The target is an FAD-dependent oxidoreductase from Bordetella pertussis, possibly just one domain of it.

Target sequence: MTTGAAPRPLPAAFAGRSNVFELRNLADVQRLQPAFLAGRRLLVLGGGYIGLETAAVAAQAGLSVQVVERASRVLERVACPATAAAIRALHQRHGVLIHEGRTVAGTEGDEALTVNCQ

Starting minibinder: SFIEDFIKDLEEVMKSKNKKEFAKKVLEKGQKEYKKNKFKNESDQILYKILITLLKAIVSGDDDGSAYLIFMN

Predicted structure:
């Protein structure tokens, strides 16, 4: 896997949890199928191509979806700012909440706690 | 089943030294088979869409890393 961005370590609060899936891990993808139930809430860590397309699939399946991206904008490495803004707007029109410049620091109950990247 | 065969093909892509070229062939094959075999249920269709997304990222070489999915209550 080739990335030009900072590593995406899984926050320690999510380690070992059965509700966490890494999209590049095919065993996780196989277990993902029954998790896509309408009405569930999905948090996507990563606003790259894979993250955004998966968020769209989940939203179409009726999940409430949020995306958290460390970079100042989604698709930072693969799209110019105007294109990234257009894609961001498209996802937002379909109800996907997008948080740029943020990372996940932990959880509180069943909620993820996000913080600004510095 | 079609989904299981597709997953096996993707596993072979991930092992390959020529990932992009192999991924192109698997993607084309999967899309062709999709046209022949309407999925029985929504779960298979969702999984197919995710697998196609992963394949497209490999083919383009423009993916910017992995993503995690966390299902909250």
């Amino acid at each position: 896997m080739t990335t030009g961005a900072a590593p995406r370590p899984l926050p320690a609060a999510f380690a070992g949890r059965s509700n966490v899936f890494e999209l590049r891990n095919l065993a996780d993808v196989q277990r993902l199928q029954p998790a896509f139930l309408a009405g569930r809430r999905l948090l996507v860590l990563g606003g790259g191509y894979i993250g955004l397309e998966t968020a769209a699939v989940a939203a179409q399946a009726g999940l409430s979806v949020q995306v958290v991206e460390r970079a100042s904008r989604v698709l930072e490495r693969v799209a110019c700012p105007a294109t990234a803004a257009a894609i961001r707007a498209l996802h937002q029109r379909h109800g996907v909440l997008i948080h740029e410049g943020r990372t996940v620091a932990g959880t509180e109950g069943d909620e993820a706690l996000t913080v600004n990247c510095q | 089943s079609f989904i299981e065969d597709f997953i096996k093909d993707l596993e072979e892509v991930m092992k390959s030294k020529n990932k992009k070229e192999f991924a192109k062939k698997v993607l084309e094959k999967g899309q062709k088979e999709y046209k022949k075999n309407k999925f029985k249920n929504e779960s298979d269709q969702i999984l197919y869409k995710i697998l196609i997304t992963l394949l497209k990222a490999i083919v383009s070489g423009d993916d910017d890393g992995s993503a995690y999915l966390i299902f909250m209550n």

None of these binders has been made or assayed, so every structure and binding effect is a prediction.

## Mutant 1

The starting design is the first parent, and it receives Ile46Glu/Asp63Asn/Leu69Trp. On the target, helical Ile46 touches Phe36, loop residue Asp63 forms a salt bridge with Arg24, and the strand's Leu69 lies among Leu23, Leu32, Leu42, Val44 and Thr54.

The combination is predicted to be very harmful, leaving no reliable binding mode. Charge beside an aromatic ring, a lost ion pair or an overfilled pocket could each contribute.

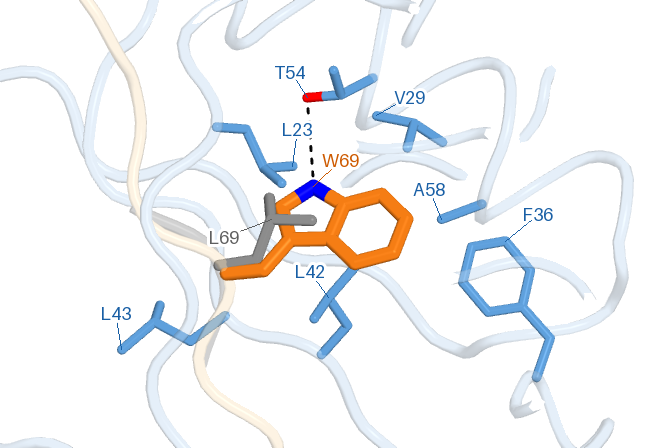
Leu69Trp, with the old side chain gray, the new one orange, and target residues including Leu23, Leu42 and Thr54 blue. Dashes in these pictures mark polar contacts in a single prediction; the text counts only contacts that most of the models share.

## Mutant 2

Next comes Asp44Thr/Lys56Ala/Ser66Met. In the binder's third helix, Asp44 hydrogen-bonds to target Gln33 and Lys56 rests on target Tyr49, while loop residue Ser66 only grazes the surface.

This too is predicted to be severely harmful. The binder finds no convincing placement, perhaps because two helix contacts are weakened while the loop gains bulk.

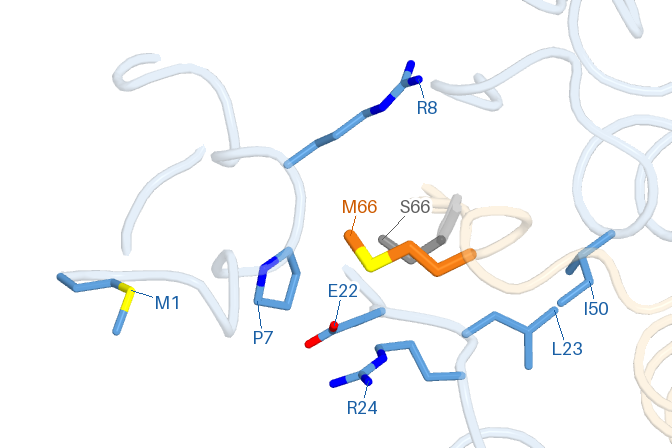
Ser66Met near target Arg8, Glu22 and Arg24.

## Mutant 3

In Ile46Phe/Leu47His/Tyr68Phe, the first two positions cover target Phe36, Val29 and Gln33. The strand's Tyr68 lies against target Leu10, Glu22 and Leu45 and hydrogen-bonds to the Arg8 backbone.

The predicted effect is harmful. Phe46 reaches more of the target, but His47 hardly engages it, and Phe68 keeps its packing without the hydroxyl's bond. Those losses may outweigh the gain.

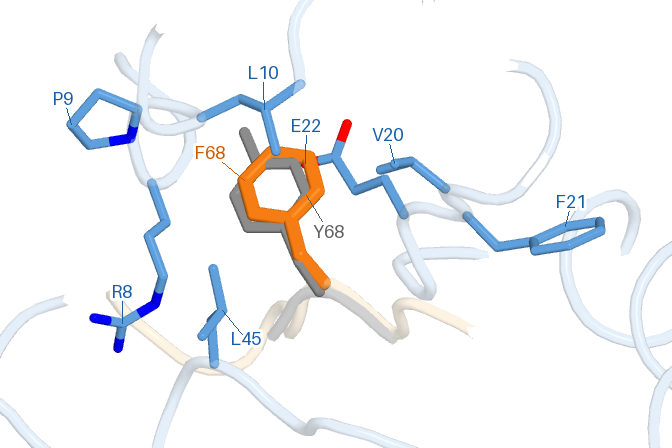
Tyr68Phe beside target Arg8, Leu10 and Leu45.

## Mutant 4

Leu47Arg/Tyr68Trp/Ile70Val revisits two of those sites and adds the strand's Ile70, which contacts target Phe14, Val20, Leu43 and Leu45.

Together they are predicted to be harmful. Trp68 broadens its contacts, but Arg47 gives up target Val29, and Val70 loses side-chain packing on both leucines. Thinner hydrophobic coverage is a possible cause.

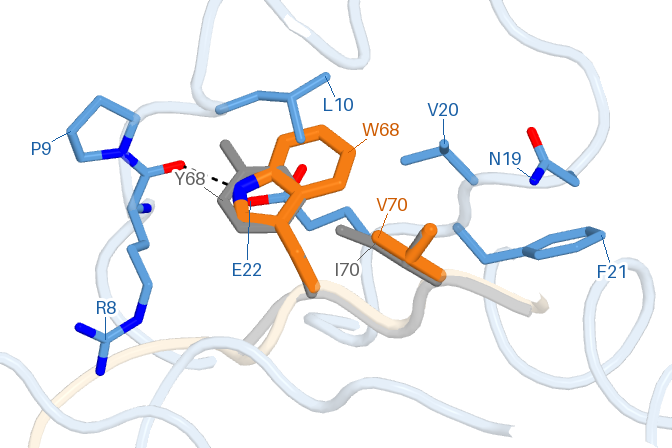
Tyr68Trp/Ile70Val with target Arg8, Leu10, Val20 and Glu22.

## Mutant 5

Met72Gln changes a residue just past the binder's strand that pairs with the backbone of target Arg41 and touches Ala112.

The swap is predicted to be harmless, with no real gain, so the parent stays. Gln72 keeps the pairing, adds a hydrogen bond to Arg41 and leans toward target Leu43 and Glu111. This edge apparently accepts a polar side chain.

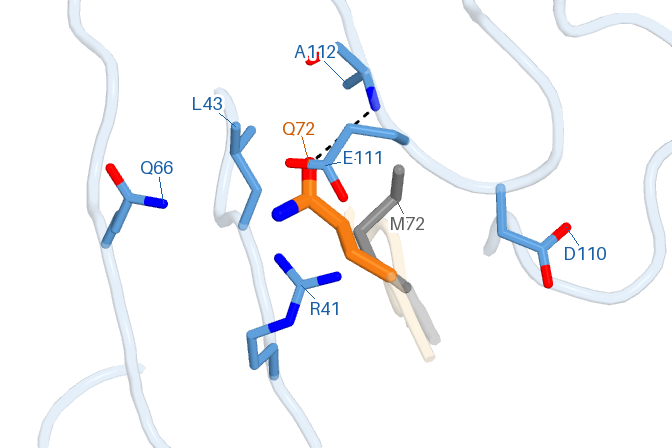
Met72Gln among target Arg41, Leu43, Glu111 and Ala112.

## Mutant 6

Asn73Phe replaces the binder's terminal residue, which only brushes target Arg41 and Asp110.

The mutation is predicted to be harmful. Phe73 gains contacts with target Asn19 and Arg41, while binder Leu69 loses target Val44. These small shifts do not clearly explain the result.

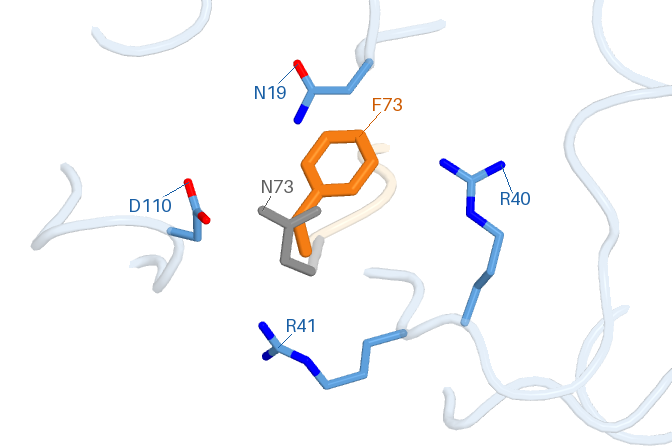
Asn73Phe near target Asn19, Arg41 and Asp110.

## Mutant 7

Leu47Lys/Ile70Val/Phe71Trp returns to the helix contact with target Val29 and the strand contact with Phe14. It also alters Phe71, which sits in a target pocket including Phe21, Leu32, Ala35, Phe36 and Leu42.

The set is predicted to be neutral and is not kept. Lys47 loses Val29, Val70 this time retains its neighbors, and Trp71 hydrogen-bonds to the Ala35 backbone. Losing Val29 here is evidently tolerable, possibly offset by the new bond.

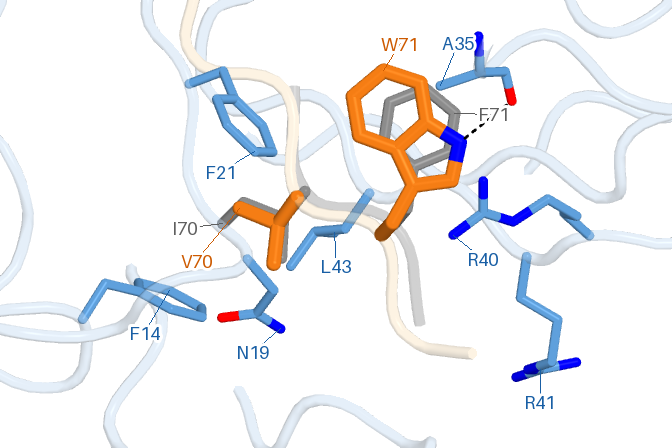
Phe71Trp/Ile70Val with target Phe14, Phe21, Ala35 and Leu43.

## Mutant 8

Glu11Ser shortens a side chain in the binder's first helix that rests on target Leu26.

The prediction is a harmless change, and the parent stands. Ser11 scarcely reaches Leu26, and binder Asp63 loses its salt bridge to target Arg24, suggesting that neither contact is essential.

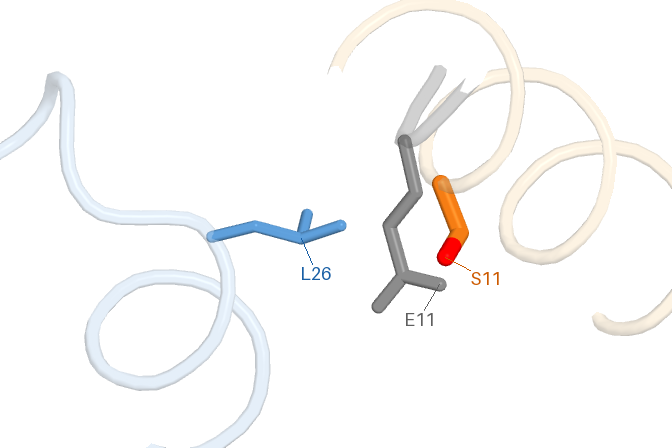
Glu11Ser beside target Leu26.

## Mutant 9

Thr53Ile/Phe71Asn/Met72Gln combines a helix position touching target Glu53 with the pocket-filling phenylalanine and the methionine beside target Arg41.

This trio is predicted to be helpful and becomes the parent. Ile53 adds hydrophobic contact with target Ile50, and Gln72 bonds to target Arg41 and Ala112. Asn71 abandons the pocket but keeps its backbone bonds to target Asn19. The extra helix packing is a plausible benefit, since Met72Gln alone was neutral, but no mutant isolates it.

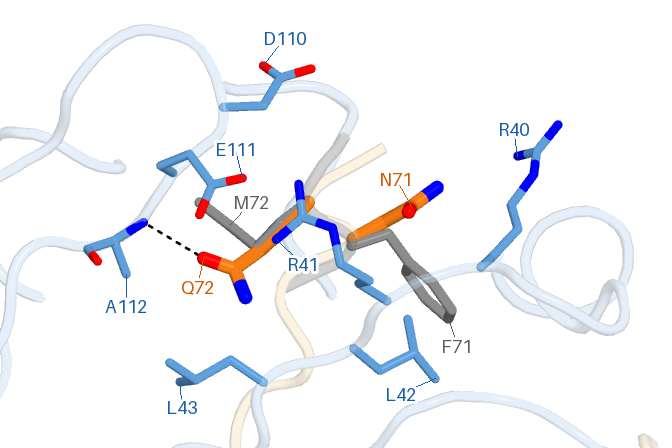
Phe71Asn/Met72Gln near target Arg41, Leu43 and Ala112.

## Mutant 10

The new parent receives Ser43Asp/Ile53Ser/Ile70Met. On the target, Ser43 hydrogen-bonds to Gln33, Ile53 covers Ile50 and Glu53, and Ile70 meets Phe14, Val20 and Leu43.

A strongly harmful effect is predicted. The binder docks differently, with Asp43 on target Tyr49, Met70 on target Ala56 and Ser53 nearly free. Disturbing helix and strand together probably undermines the original placement.

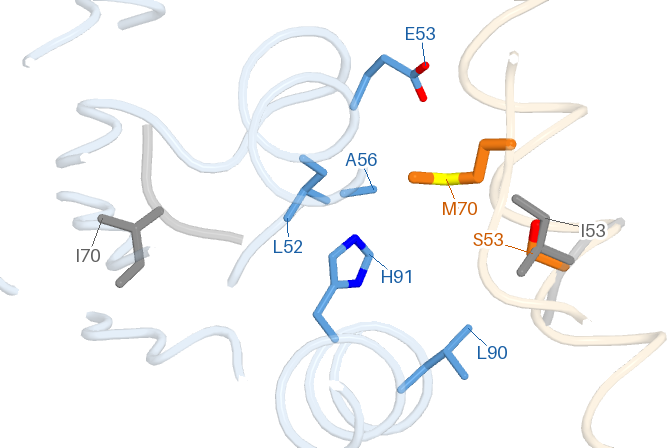
Ile70Met/Ile53Ser near target Ala56 and Leu90, with the parent overlaid on the mutant's pose.

## Mutant 11

Leu10Ile/Glu11Met/Tyr68Glu alters two first-helix residues on target Leu26, plus the tyrosine that contacts target Arg8, Glu22 and Leu45.

The mutations are predicted to be harmless overall, and are not carried forward. Ile10 and Met11 still touch Leu26, but the binder shifts and Glu68 has no stable partner. Why this costs so little is unclear from the contacts.

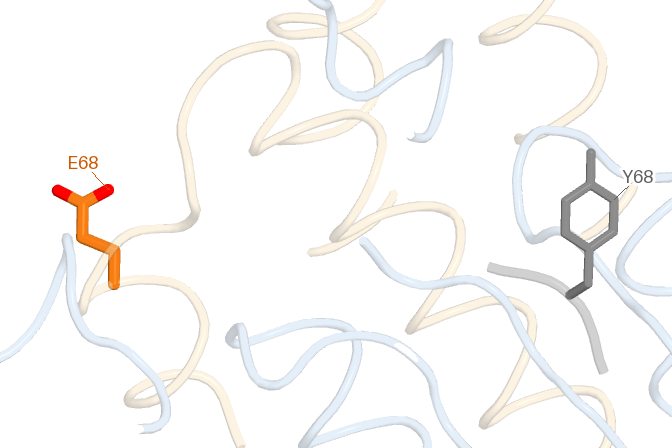
Tyr68Glu, with the parent overlaid on the mutant's pose and no target residue near enough to draw.

## Mutant 12

Gly65His adds a side chain in the loop before the binder's strand, where glycine only skims target Ala6, Arg24 and Ile50.

This is predicted to be helpful, giving a new parent. His65 lies against target Pro7 and Arg24 and hydrogen-bonds to the latter, while binder Ser66 bonds to the backbone of target Gly46.

The modelled strand also slips by one residue. Tyr68 takes over the site Leu69 held, and Ile70 enters the pocket Phe71 once filled. A better-anchored loop and a refilled pocket may both contribute.

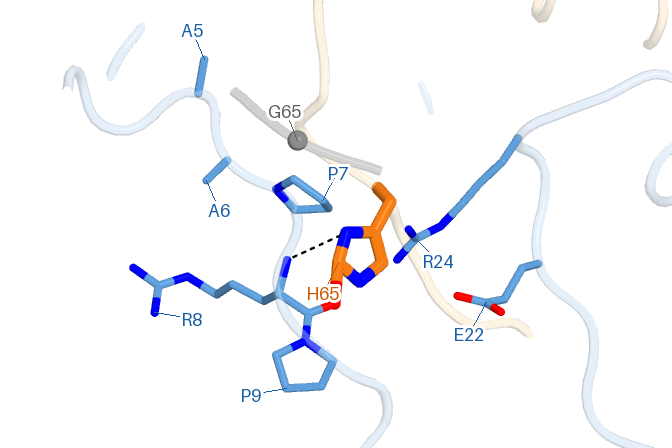
Gly65His beside target Pro7, Glu22 and Arg24.

## Mutant 13

In Leu51Pro/Asp63Ser/Ser66Glu, helical Leu51 starts out on target Val29, Asp63 hovers near target Pro7, and Ser66 holds its bond to Gly46.

The changes are predicted to be very harmful, and no dependable complex emerges. Proline likely disrupts the helix, though replacing Ser66 could also matter.

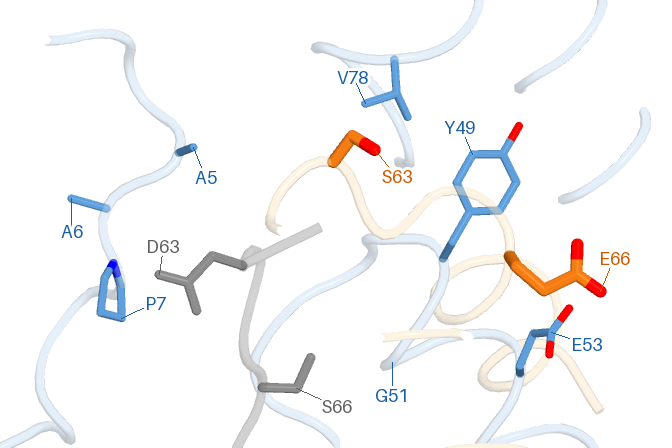
Ser66Glu/Asp63Ser near target Pro7, Tyr49 and Glu53, with the mutant overlaid on the parent's pose.

## Mutant 14

Ser66Leu changes only the loop serine bonded to target Gly46.

By itself, it is predicted to be harmful. Leu66 finds no lasting contact, the binder shifts, His65 loses its packing on target Arg24, and Ala67 unpairs from target Leu45. A small polar residue seems to help seat the strand.

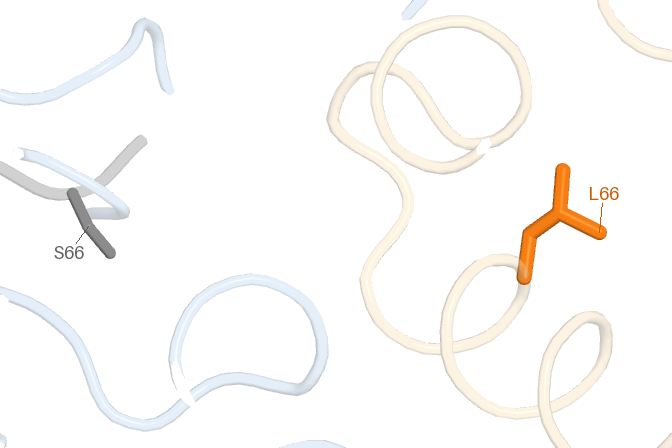
Ser66Leu, with the parent overlaid on the mutant's pose and no target residue near enough to draw.

## Mutant 15

Ser66Leu/Ala67Lys/Tyr68Leu extends that mutation into the strand. Ala67 touches target Phe14 and pairs with Leu45, while Tyr68 nestles among target Phe21, Leu23, Leu42 and Val44 and hydrogen-bonds to Thr54.

Here the prediction is severely harmful. None of the new residues holds a contact, and binder Leu69 loses target Phe14. The two strand mutations probably compound the damage from Ser66Leu.

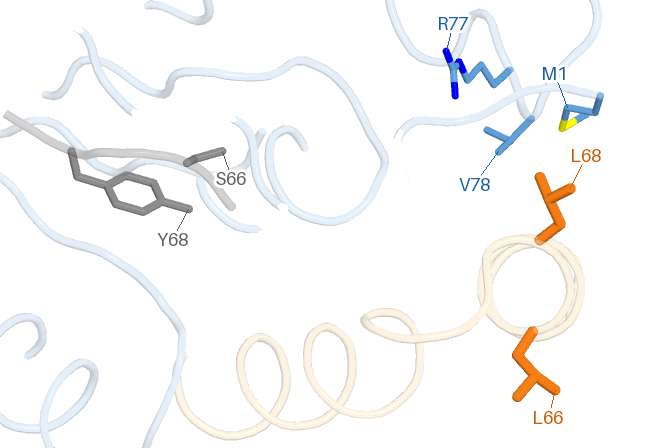
Tyr68Leu/Ser66Leu near target Met1, Arg77 and Val78, with the parent overlaid on the mutant's pose.

## Mutant 16

Asn73Gln lengthens the binder's terminal side chain, which lies loosely by target Gly39 and Arg41.

Though conservative, it is predicted to be harmful. Gln73 has no settled partner, and the binder moves, losing His65's packing on target Arg24 and Ser66's bond to target Gly46. The local contacts do not explain so distant an effect.

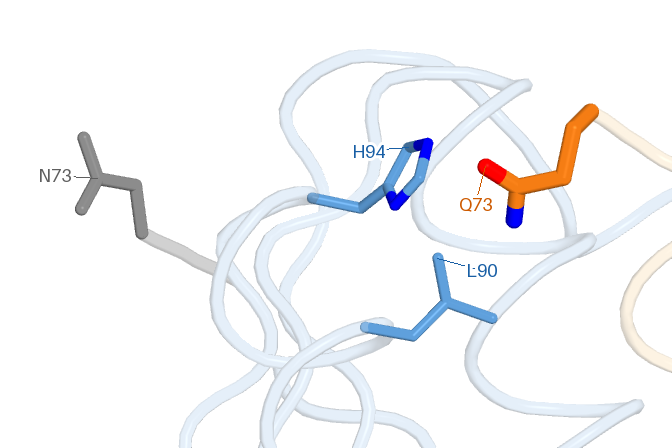
Asn73Gln near target Leu90 and His94, with the parent overlaid on the mutant's pose.

## What the target wants

The best design is mutant 12, carrying Thr53Ile/Gly65His/Phe71Asn/Met72Gln. It is predicted to bind far better than the starting design, with a confidently modelled interface.

Final sequence: SFIEDFIKDLEEVMKSKNKKEFAKKVLEKGQKEYKKNKFKNESDQILYKILIILLKAIVSGDDDHSAYLINQN

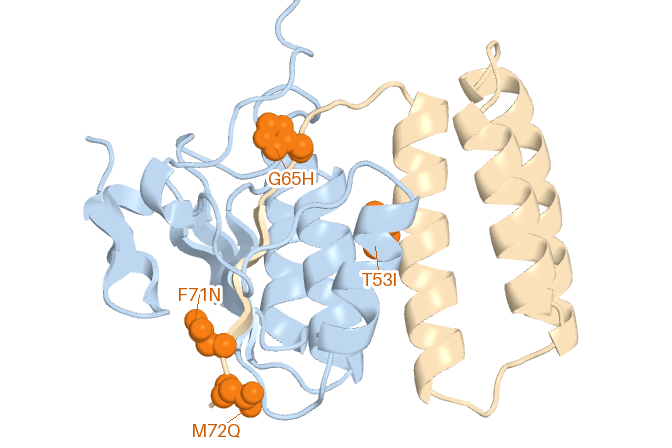
The final complex, with the target pale blue, the binder pale orange and the side chains changed from the start as orange spheres.

The predictions favor a binder strand whose backbone pairs with target Asn19, Phe21, Arg41, Leu43 and Leu45. Binder Tyr68 and Ile70 fill hydrophobic sites on one side, Ala67 and Leu69 cover target Phe14, and polar residues suit positions 71 and 72. In the preceding loop, the models favor histidine at 65, against target Arg24, and serine at 66.

On the third helix, they favor hydrophobic side chains at 46, 50, 51, 53 and 54, covering target Val29, Phe36 and Ile50, with Ser43 bonding to target Gln33. Binder positions 10 and 11 appear more forgiving.

The predictions argue against bulk at binder position 66 and against enlarging Asn73. Proline in the third helix, and polar replacements at 46 or 53, also look risky, although these were seen only alongside other mutations.